The target is a rhodanese domain-containing protein from an Actinomycetota bacterium.

Target sequence: MDIEFNKGRIDKDELKQAIEEKEVKVVEVMPASEYENGHIKSALNIEPSKIKDLAPKLLKKDDNIVVYCKDLTCLQSPFLVRWLRERGYKKVLDYEEGKADWKAAGYPMDYGKQP

Starting binder sequence: DKDDKEMALILIFSEFLSVLIKLANKDNSEQTNRDFDEAFKRLGNNGIFGISKEKAKKFKQIFLNIYGAAKYKGFNKDDVRKIRRDLRDILFDQ

Predicted complex (target, then binder):
């Protein structure tokens, strides 16, 4: 699929397709305990307190990146999107409705520390 | 450092937004109102996170408007997205 990064955000159906086509790196920005209790299949975890340390290790500037957190009340994902864009990561989208929306749709999730 | 302070503030605001959505979708019980007032007090003198007094006023006004709406109706996703944008503008404005 062609991903349109100008939109700034991506919905669950676009994200599911992008993951299946292996076109994106997906990042959950939640504490590790929340990630371990269920995350989008293939998602990486970057804890909010460790963004500076982990983002350069896990992400390349030319990666297609989707960031999400818990649900629409969560502001960590727009912060990480802005933080990345300020630092030269140009292809970054916010999955605003987050893990709650994905789980409600019954879409693939994994558990534990591994993606 | 600045990023750590901004993230700490974002976590606090996310928790407040979550409380407000509970109010909008549950009830106006006395306990829920007390929880809001106590959370609001804790945030009201929070200049240590780099918010100016003028931005703090805007933040307080946003939360008071949400609280008033919560007493009379719930929020749909577009309402939450608008609140999310308004909070981002307050928090990320240089």
């Amino acid at each position: 699929m062609d991903i349109e990064f100008n939109k700034g955000r991506i919905d669950k159906d676009e994200l599911k397709q992008a993951i299946e086509e292996k076109e994106v790196k997906v990042v959950e920005v939640m504490p590790a305990s929340e990630y371990e209790n269920g995350h989008i299949k293939s998602a990486l975890n970057i804890e909010p307190s460790k963004i500076k340390d982990l983002a350069p290790k896990l992400l390349k500037k030319d990666d297609n990146i989707v960031v999400y957190c818990k649900d629409l009340t969560c502001l960590q994902s727009p912060f990480l999107v802005r933080w990345l864009r300020e630092r030269g990561y140009k292809k970054v989208l916010d999955y605003e409705e987050g893990k709650a929306d994905w789980k409600a749709a019954g879409y693939p999730m994994d558990y534990g520390k591994q993606p | 450092d600045k990023d750590d302070k901004e993230m700490a503030l974002i976590l606090i605001f996310s928790e407040f937004l979550s409380v407000l959505i509970k109010l909008a979708n549950k009830d106006n019980s006395e306990q829920t109102n007390r929880d809001f007032d106590e959370a609001f007090k804790r945030l009201g003198n929070n200049g240590i996170f780099g918010i100016s007094k003028e931005k703090a006023k805007k933040f307080k006004q946003i939360f008071l408007n949400i609280y008033g709406a919560a007493k009379y109706k719930g929020f749909n996703k577009d309402d939450v997205r608008k609140i999310r944008r308004d909070l981002r503008d307050i928090l990320f404005d240089q």

Every structure and outcome here reflects a computed view of the interface, not a laboratory measurement.

## Candidate 1: N65S

The N65S mutation is predicted to be neutral for binding. Neither side chain at this position in the binder's third helix keeps a steady contact with the target. The starting binder remains the template, the best design so far, on which each candidate is built and against which it is judged.

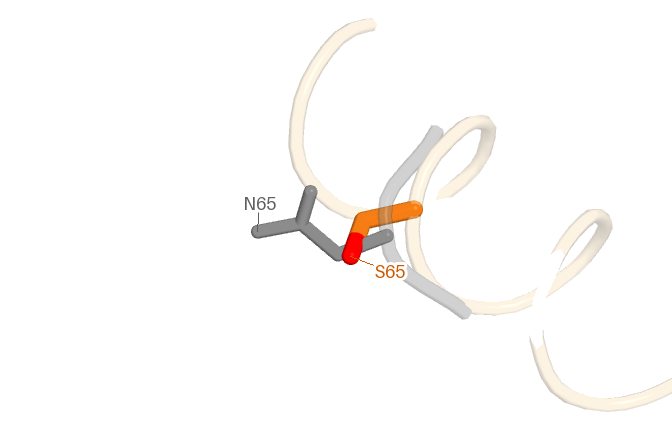
N65S, with no target residue near enough to draw; close-ups show the old side chain in gray, the new in orange and target residues in blue. Each close-up shows one of several predicted models, with close polar atoms joined by dashes; only those that persist from model to model count as bonds in the text.

## Candidate 2: F92W

The predicted effect of F92W on target engagement is negligible, and the template stands. In the binder's fourth helix, tryptophan lies against target P78, F79 and R82 just as phenylalanine does, and the backbone hydrogen bond to R82 survives. This patch appears to accept a larger aromatic ring without rewarding it.

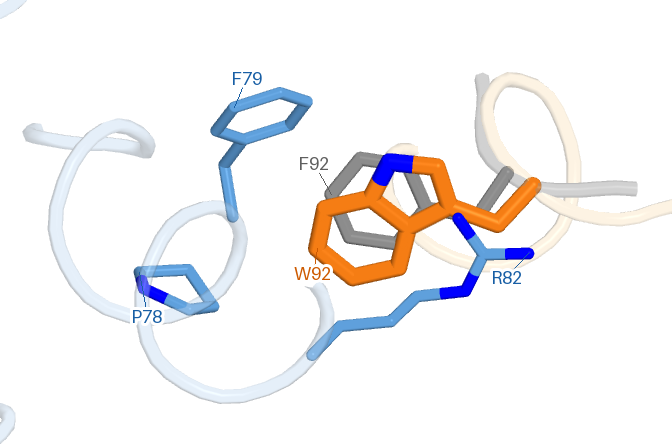
F92W beside target P78, F79 and R82.

## Candidate 3: F92Q+Q94Y

Predicted affinity following F92Q+Q94Y turns out lower, and the pair is dropped. The binder can no longer be placed reliably on the target. Removing the ring that covers target P78, F79 and R82 is a plausible cause, since binder Q94 is a loop residue with no stable contact, but the mutations are not separated.

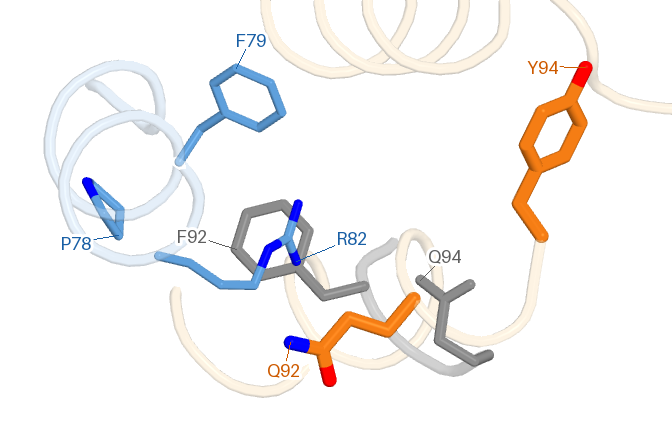
F92Q+Q94Y, with target P78, F79 and R82.

## Candidate 4: S14G

Consider S14G, which is expected to worsen binding and is not kept. Serine in the binder's first helix hydrogen-bonds to target Q76 and the backbone of L75. Glycine loses both bonds and only grazes target T73. Its flexibility may also weaken the helix.

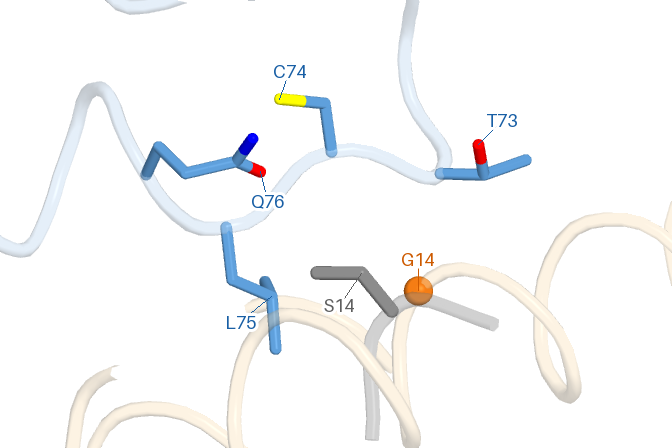
S14G next to target T73, C74, L75 and Q76.

## Candidate 5: D3G+F92L

Binding-wise, the D3G+F92L variant is predicted to be impaired, so the template holds. Binder D3 had offered a hydrogen bond to target W83 and a salt bridge to target R87, while F92 supplied a broad aromatic face. With both replaced, no dependable binding arrangement emerges, and either mutation could be responsible.

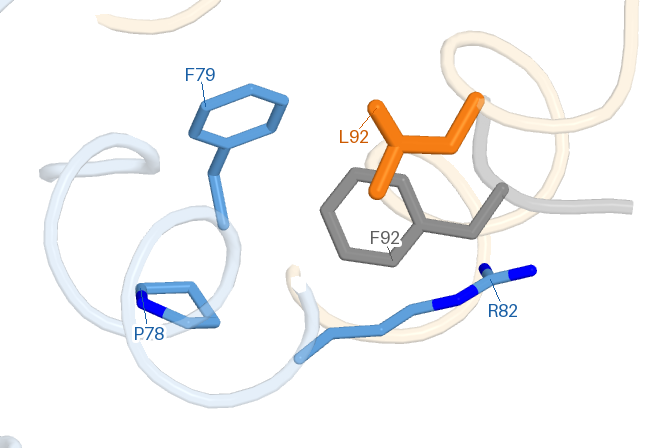
The F92L mutation near target P78, F79 and R82.

## Candidate 6: R84L

The R84L mutation makes little difference to predicted binding and is not adopted. In the fourth helix, arginine forms salt bridges with target D94 and E96 and hydrogen bonds with S77 and the C74 backbone. Leucine gives these up and rests against target L72 and T73, while binder F13 and L17 gain contact with target L75. New nonpolar contact may offset the lost polar network.

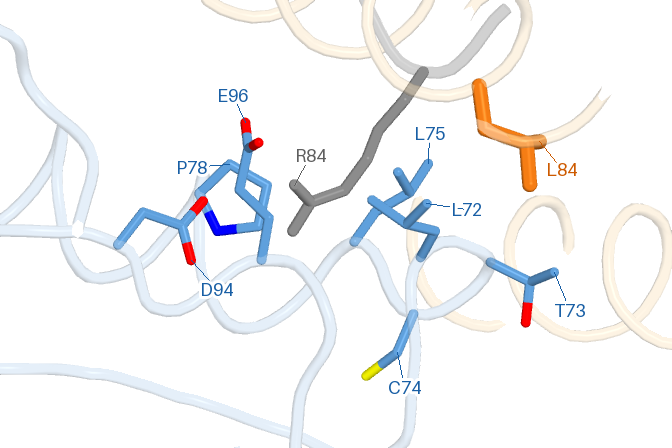
R84L among target L72, T73, C74, L75, P78, D94 and E96.

## Candidate 7: R88K

Modelled target engagement improves with R88K, which becomes the template. Both side chains lie against target P78 from the fourth helix, and binder S14 loses its hydrogen bond to target Q76. The contacts do not explain the gain.

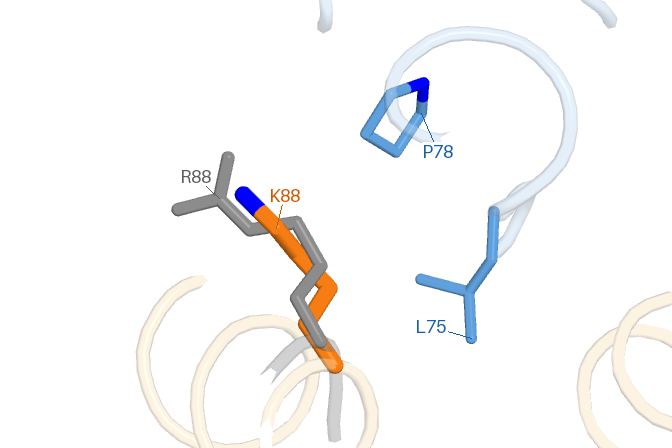
R88K alongside target L75 and P78.

## Candidate 8: K77R+V80L

Predicted affinity after K77R+V80L is far lower, and the pair is discarded. Both fourth-helix positions still touch target L72, and arginine keeps the salt bridge to target E97, though it no longer lies closely against that residue. The larger side chains may fit poorly around L72, but such modest contact changes explain neither the size of the loss nor which mutation causes it.

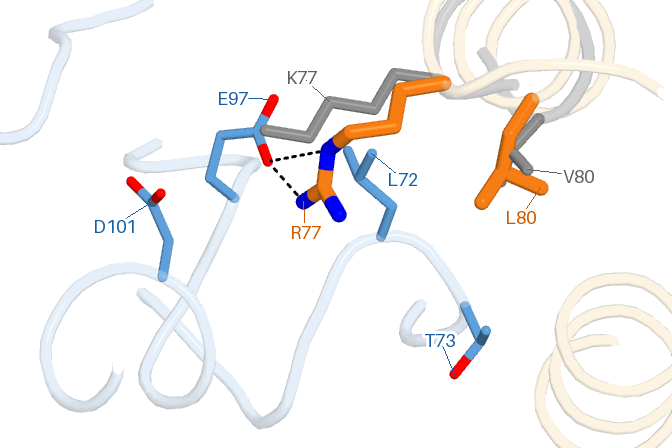
K77R+V80L, with target L72, T73, E97 and D101.

## Candidate 9: S14T

Consider S14T, which the prediction marks as worse for binding, leaving the template as it is. Threonine preserves the hydrogen bond to the target's L75 backbone and adds contact with C74. Keeping that bond is evidently not enough. The branched side chain may be awkward in this space or less comfortable in a helix.

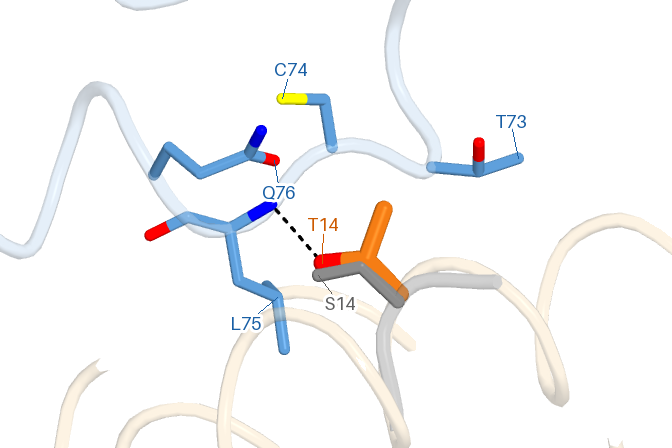
S14T beside target T73, C74, L75 and Q76.

## Candidate 10: E6R

In predicted binding, the E6R variant is impaired, and it is set aside. Either residue in the first helix touches target F79, but only glutamate forms a salt bridge with target R82. Reversing the charge removes that attraction and probably places a positive group in unfavorable surroundings.

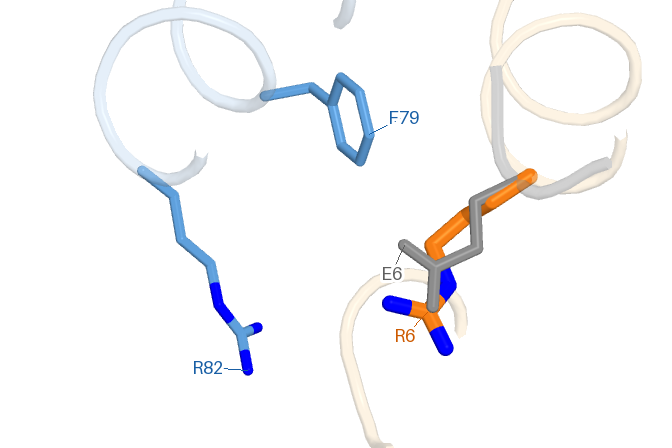
E6R near target F79 and R82.

## Candidate 11: K88I

The K88I mutation is predicted to help binding and is carried forward. Lysine touches only target P78, whereas isoleucine also reaches F79 and R82. A compact hydrophobic group likely suits the proline and phenylalanine rings better than either charged residue tried here. Elsewhere, binder F13 meets target L75, and binder S14 regains its bond to target Q76.

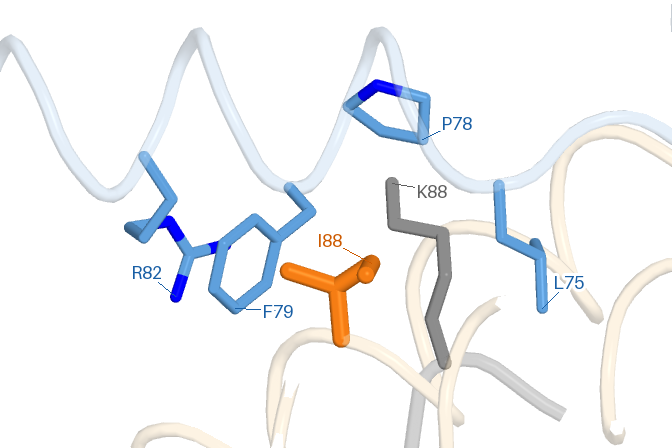
K88I with target L75, P78, F79 and R82.

## Candidate 12: L64Q

With L64Q, computed target engagement is comparable to that of the template, which stays. Like its neighbor at position 65, this third-helix residue makes no lasting target contact before or after mutation, consistent with the neutral result.

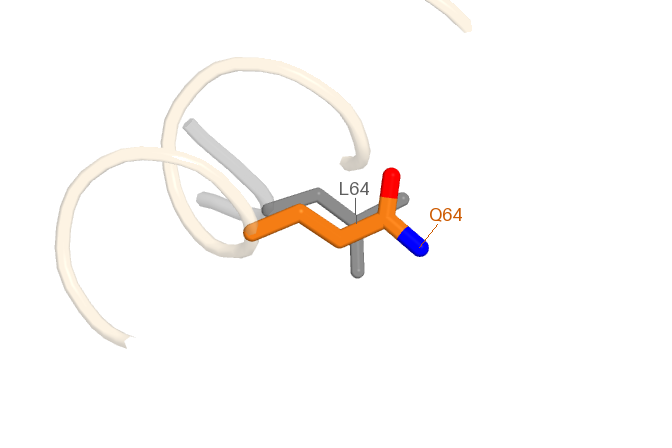
L64Q, with no target residue within drawing distance.

## Candidate 13: D3L+D93M

Predicted affinity following D3L+D93M turns out higher, and both mutations enter the template. Early in the first helix, leucine trades aspartate's polar links to target W83 and R87 for packing against target I51, K52, F79 and W83. Binder position 93, in a loop, has no steady target contact in either form. Covering a largely hydrophobic patch is the likelier explanation, although D3L is never tested alone.

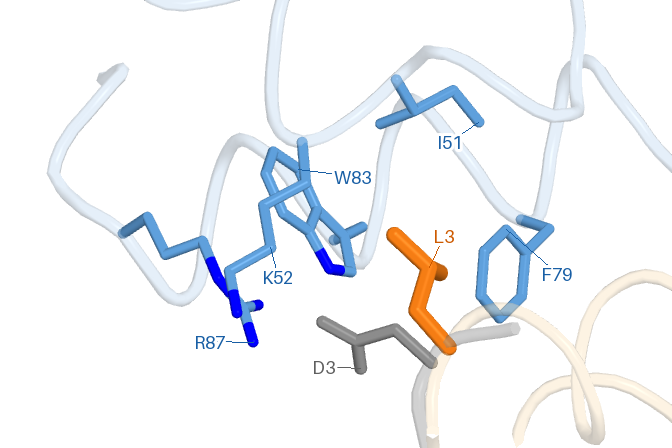
The D3L mutation among target I51, K52, F79, W83 and R87.

## Candidate 14: L17A+L87F

Consider L17A+L87F, which is expected to weaken binding and is not retained. Alanine in the first helix still touches target T73, while phenylalanine in the fourth sits against target L75, which leucine only brushed. However, binder L3 loses target I51 and W83, and binder S14 loses its bond to target Q76. Together, the size changes may disturb how the helices sit.

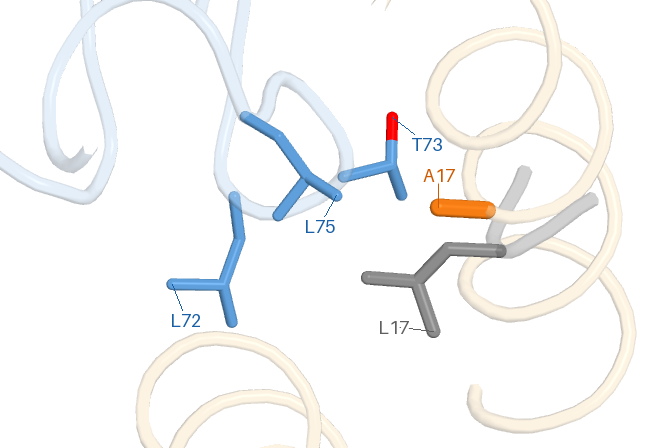
The L17A mutation near target L72, T73 and L75.

## Candidate 15: F92Y

Binding-wise, the F92Y variant is modelled as weaker, so phenylalanine stays. In this template, binder F92 contacts target F79, R82, W83 and E86, and tyrosine retains all but W83. Since the larger tryptophan was tolerated in an earlier template, the difficulty may be the added hydroxyl rather than bulk alone.

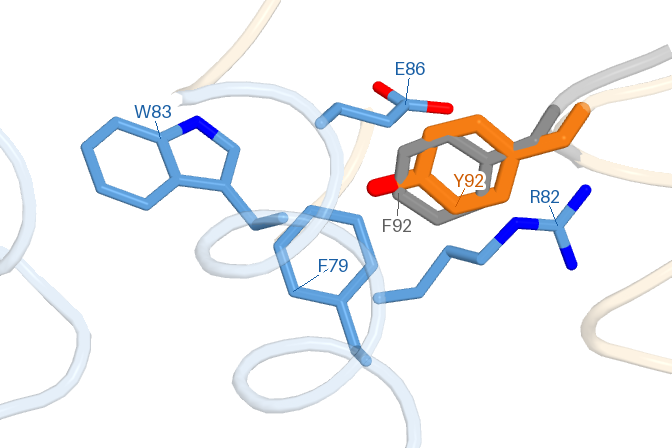
F92Y beside target F79, R82, W83 and E86.

## Candidate 16: S14M

The S14M mutation is predicted to hurt binding and is left out. Methionine replaces serine's hydrogen bonds with packing against target C74 and L75, while binder L3 loses target I51, K52 and W83. Alongside the glycine and threonine results, this suggests that the site favors serine's combination of small size and a hydroxyl.

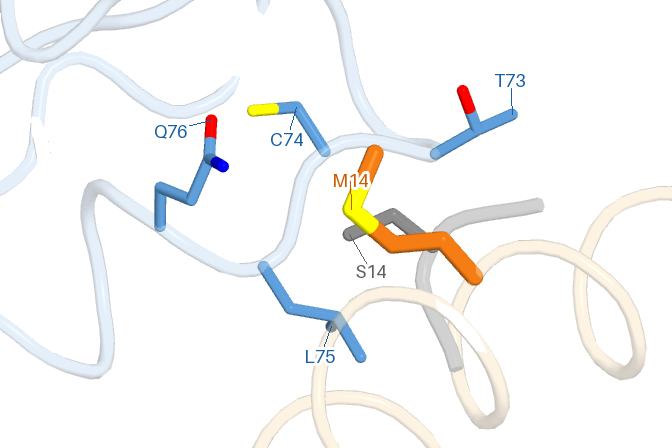
S14M next to target T73, C74, L75 and Q76.

## Candidate 17: V80F

V80F reduces predicted target engagement, and the template is unchanged. Valine sits against target L72, whereas the larger ring only skims L72 and T73. Binder L3 also loses target I51. The site seems to suit a compact side chain, which would fit the earlier setback involving V80L.

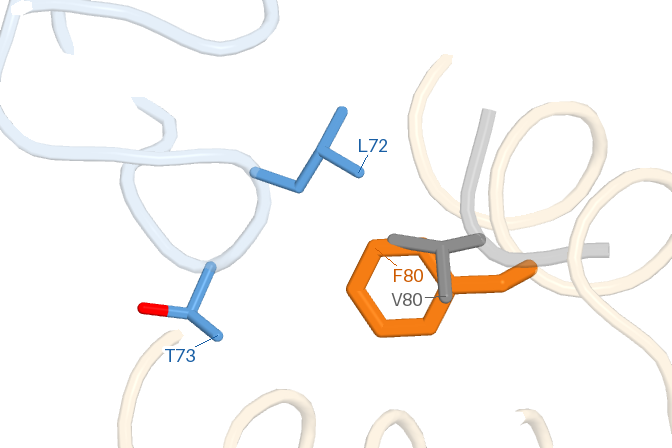
V80F near target L72 and T73.

## Candidate 18: L17R

Predicted affinity after L17R is far lower, and the mutation is rejected. Leucine's contact with target T73 gives way to a positive charge near target K70. The binder shifts, and its L3 loses target I51, F79 and W83. Charge repulsion and lost packing plausibly combine to unseat the first helix.

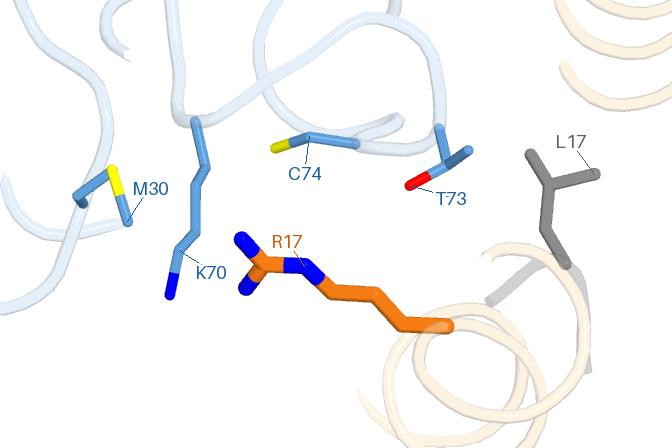
L17R, with the old binder laid onto the new pose, near target M30, K70, T73 and C74.

## What the target favors

The best design is candidate 13, which carries D3L+R88I+D93M relative to the start and is predicted to bind far better, with a confidently modelled interface.

Final binder sequence: DKLDKEMALILIFSEFLSVLIKLANKDNSEQTNRDFDEAFKRLGNNGIFGISKEKAKKFKQIFLNIYGAAKYKGFNKDDVRKIRRDLIDILFMQ

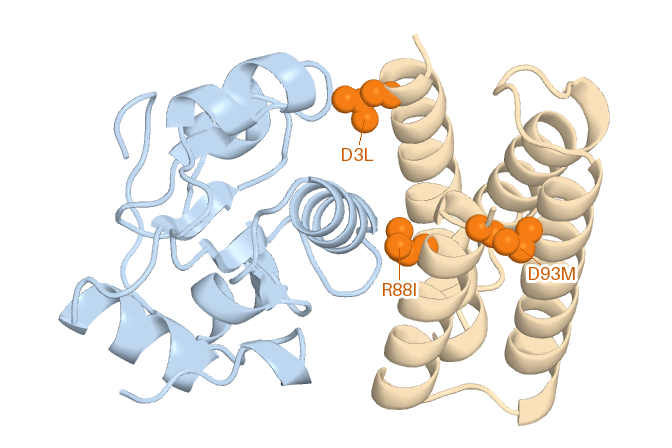
The final complex, with the target in pale blue, the binder in pale orange and side chains that differ from the start as orange spheres.

The predictions favor a binder whose first and fourth helices cover the target's L72 to W83 stretch, with hydrophobic side chains gathered around F79. Binder I88 is the best-supported gain, and L3 is favored with the caveat that it arrives together with M93. Binder M7, I10 and L91 also cover this patch but are not varied. Position 92 does well with phenylalanine and, in the starting design, equally well with tryptophan.

Near the target's L72 to Q76 segment, the predictions favor a close fit: serine at binder position 14 for hydrogen bonding, leucine at 17 and compact valine at 80. Binder K77, R81 and R84 pair with the target's acidic D94, E96 and E97, although leucine can replace R84 at little predicted cost. The mutations tried at binder positions 64 and 65 matter little.

The predictions argue against arginine at binder positions 6 and 17, near target R82 and K70 respectively. They also disfavor glycine, threonine or methionine at 14, phenylalanine at 80 and tyrosine at 92.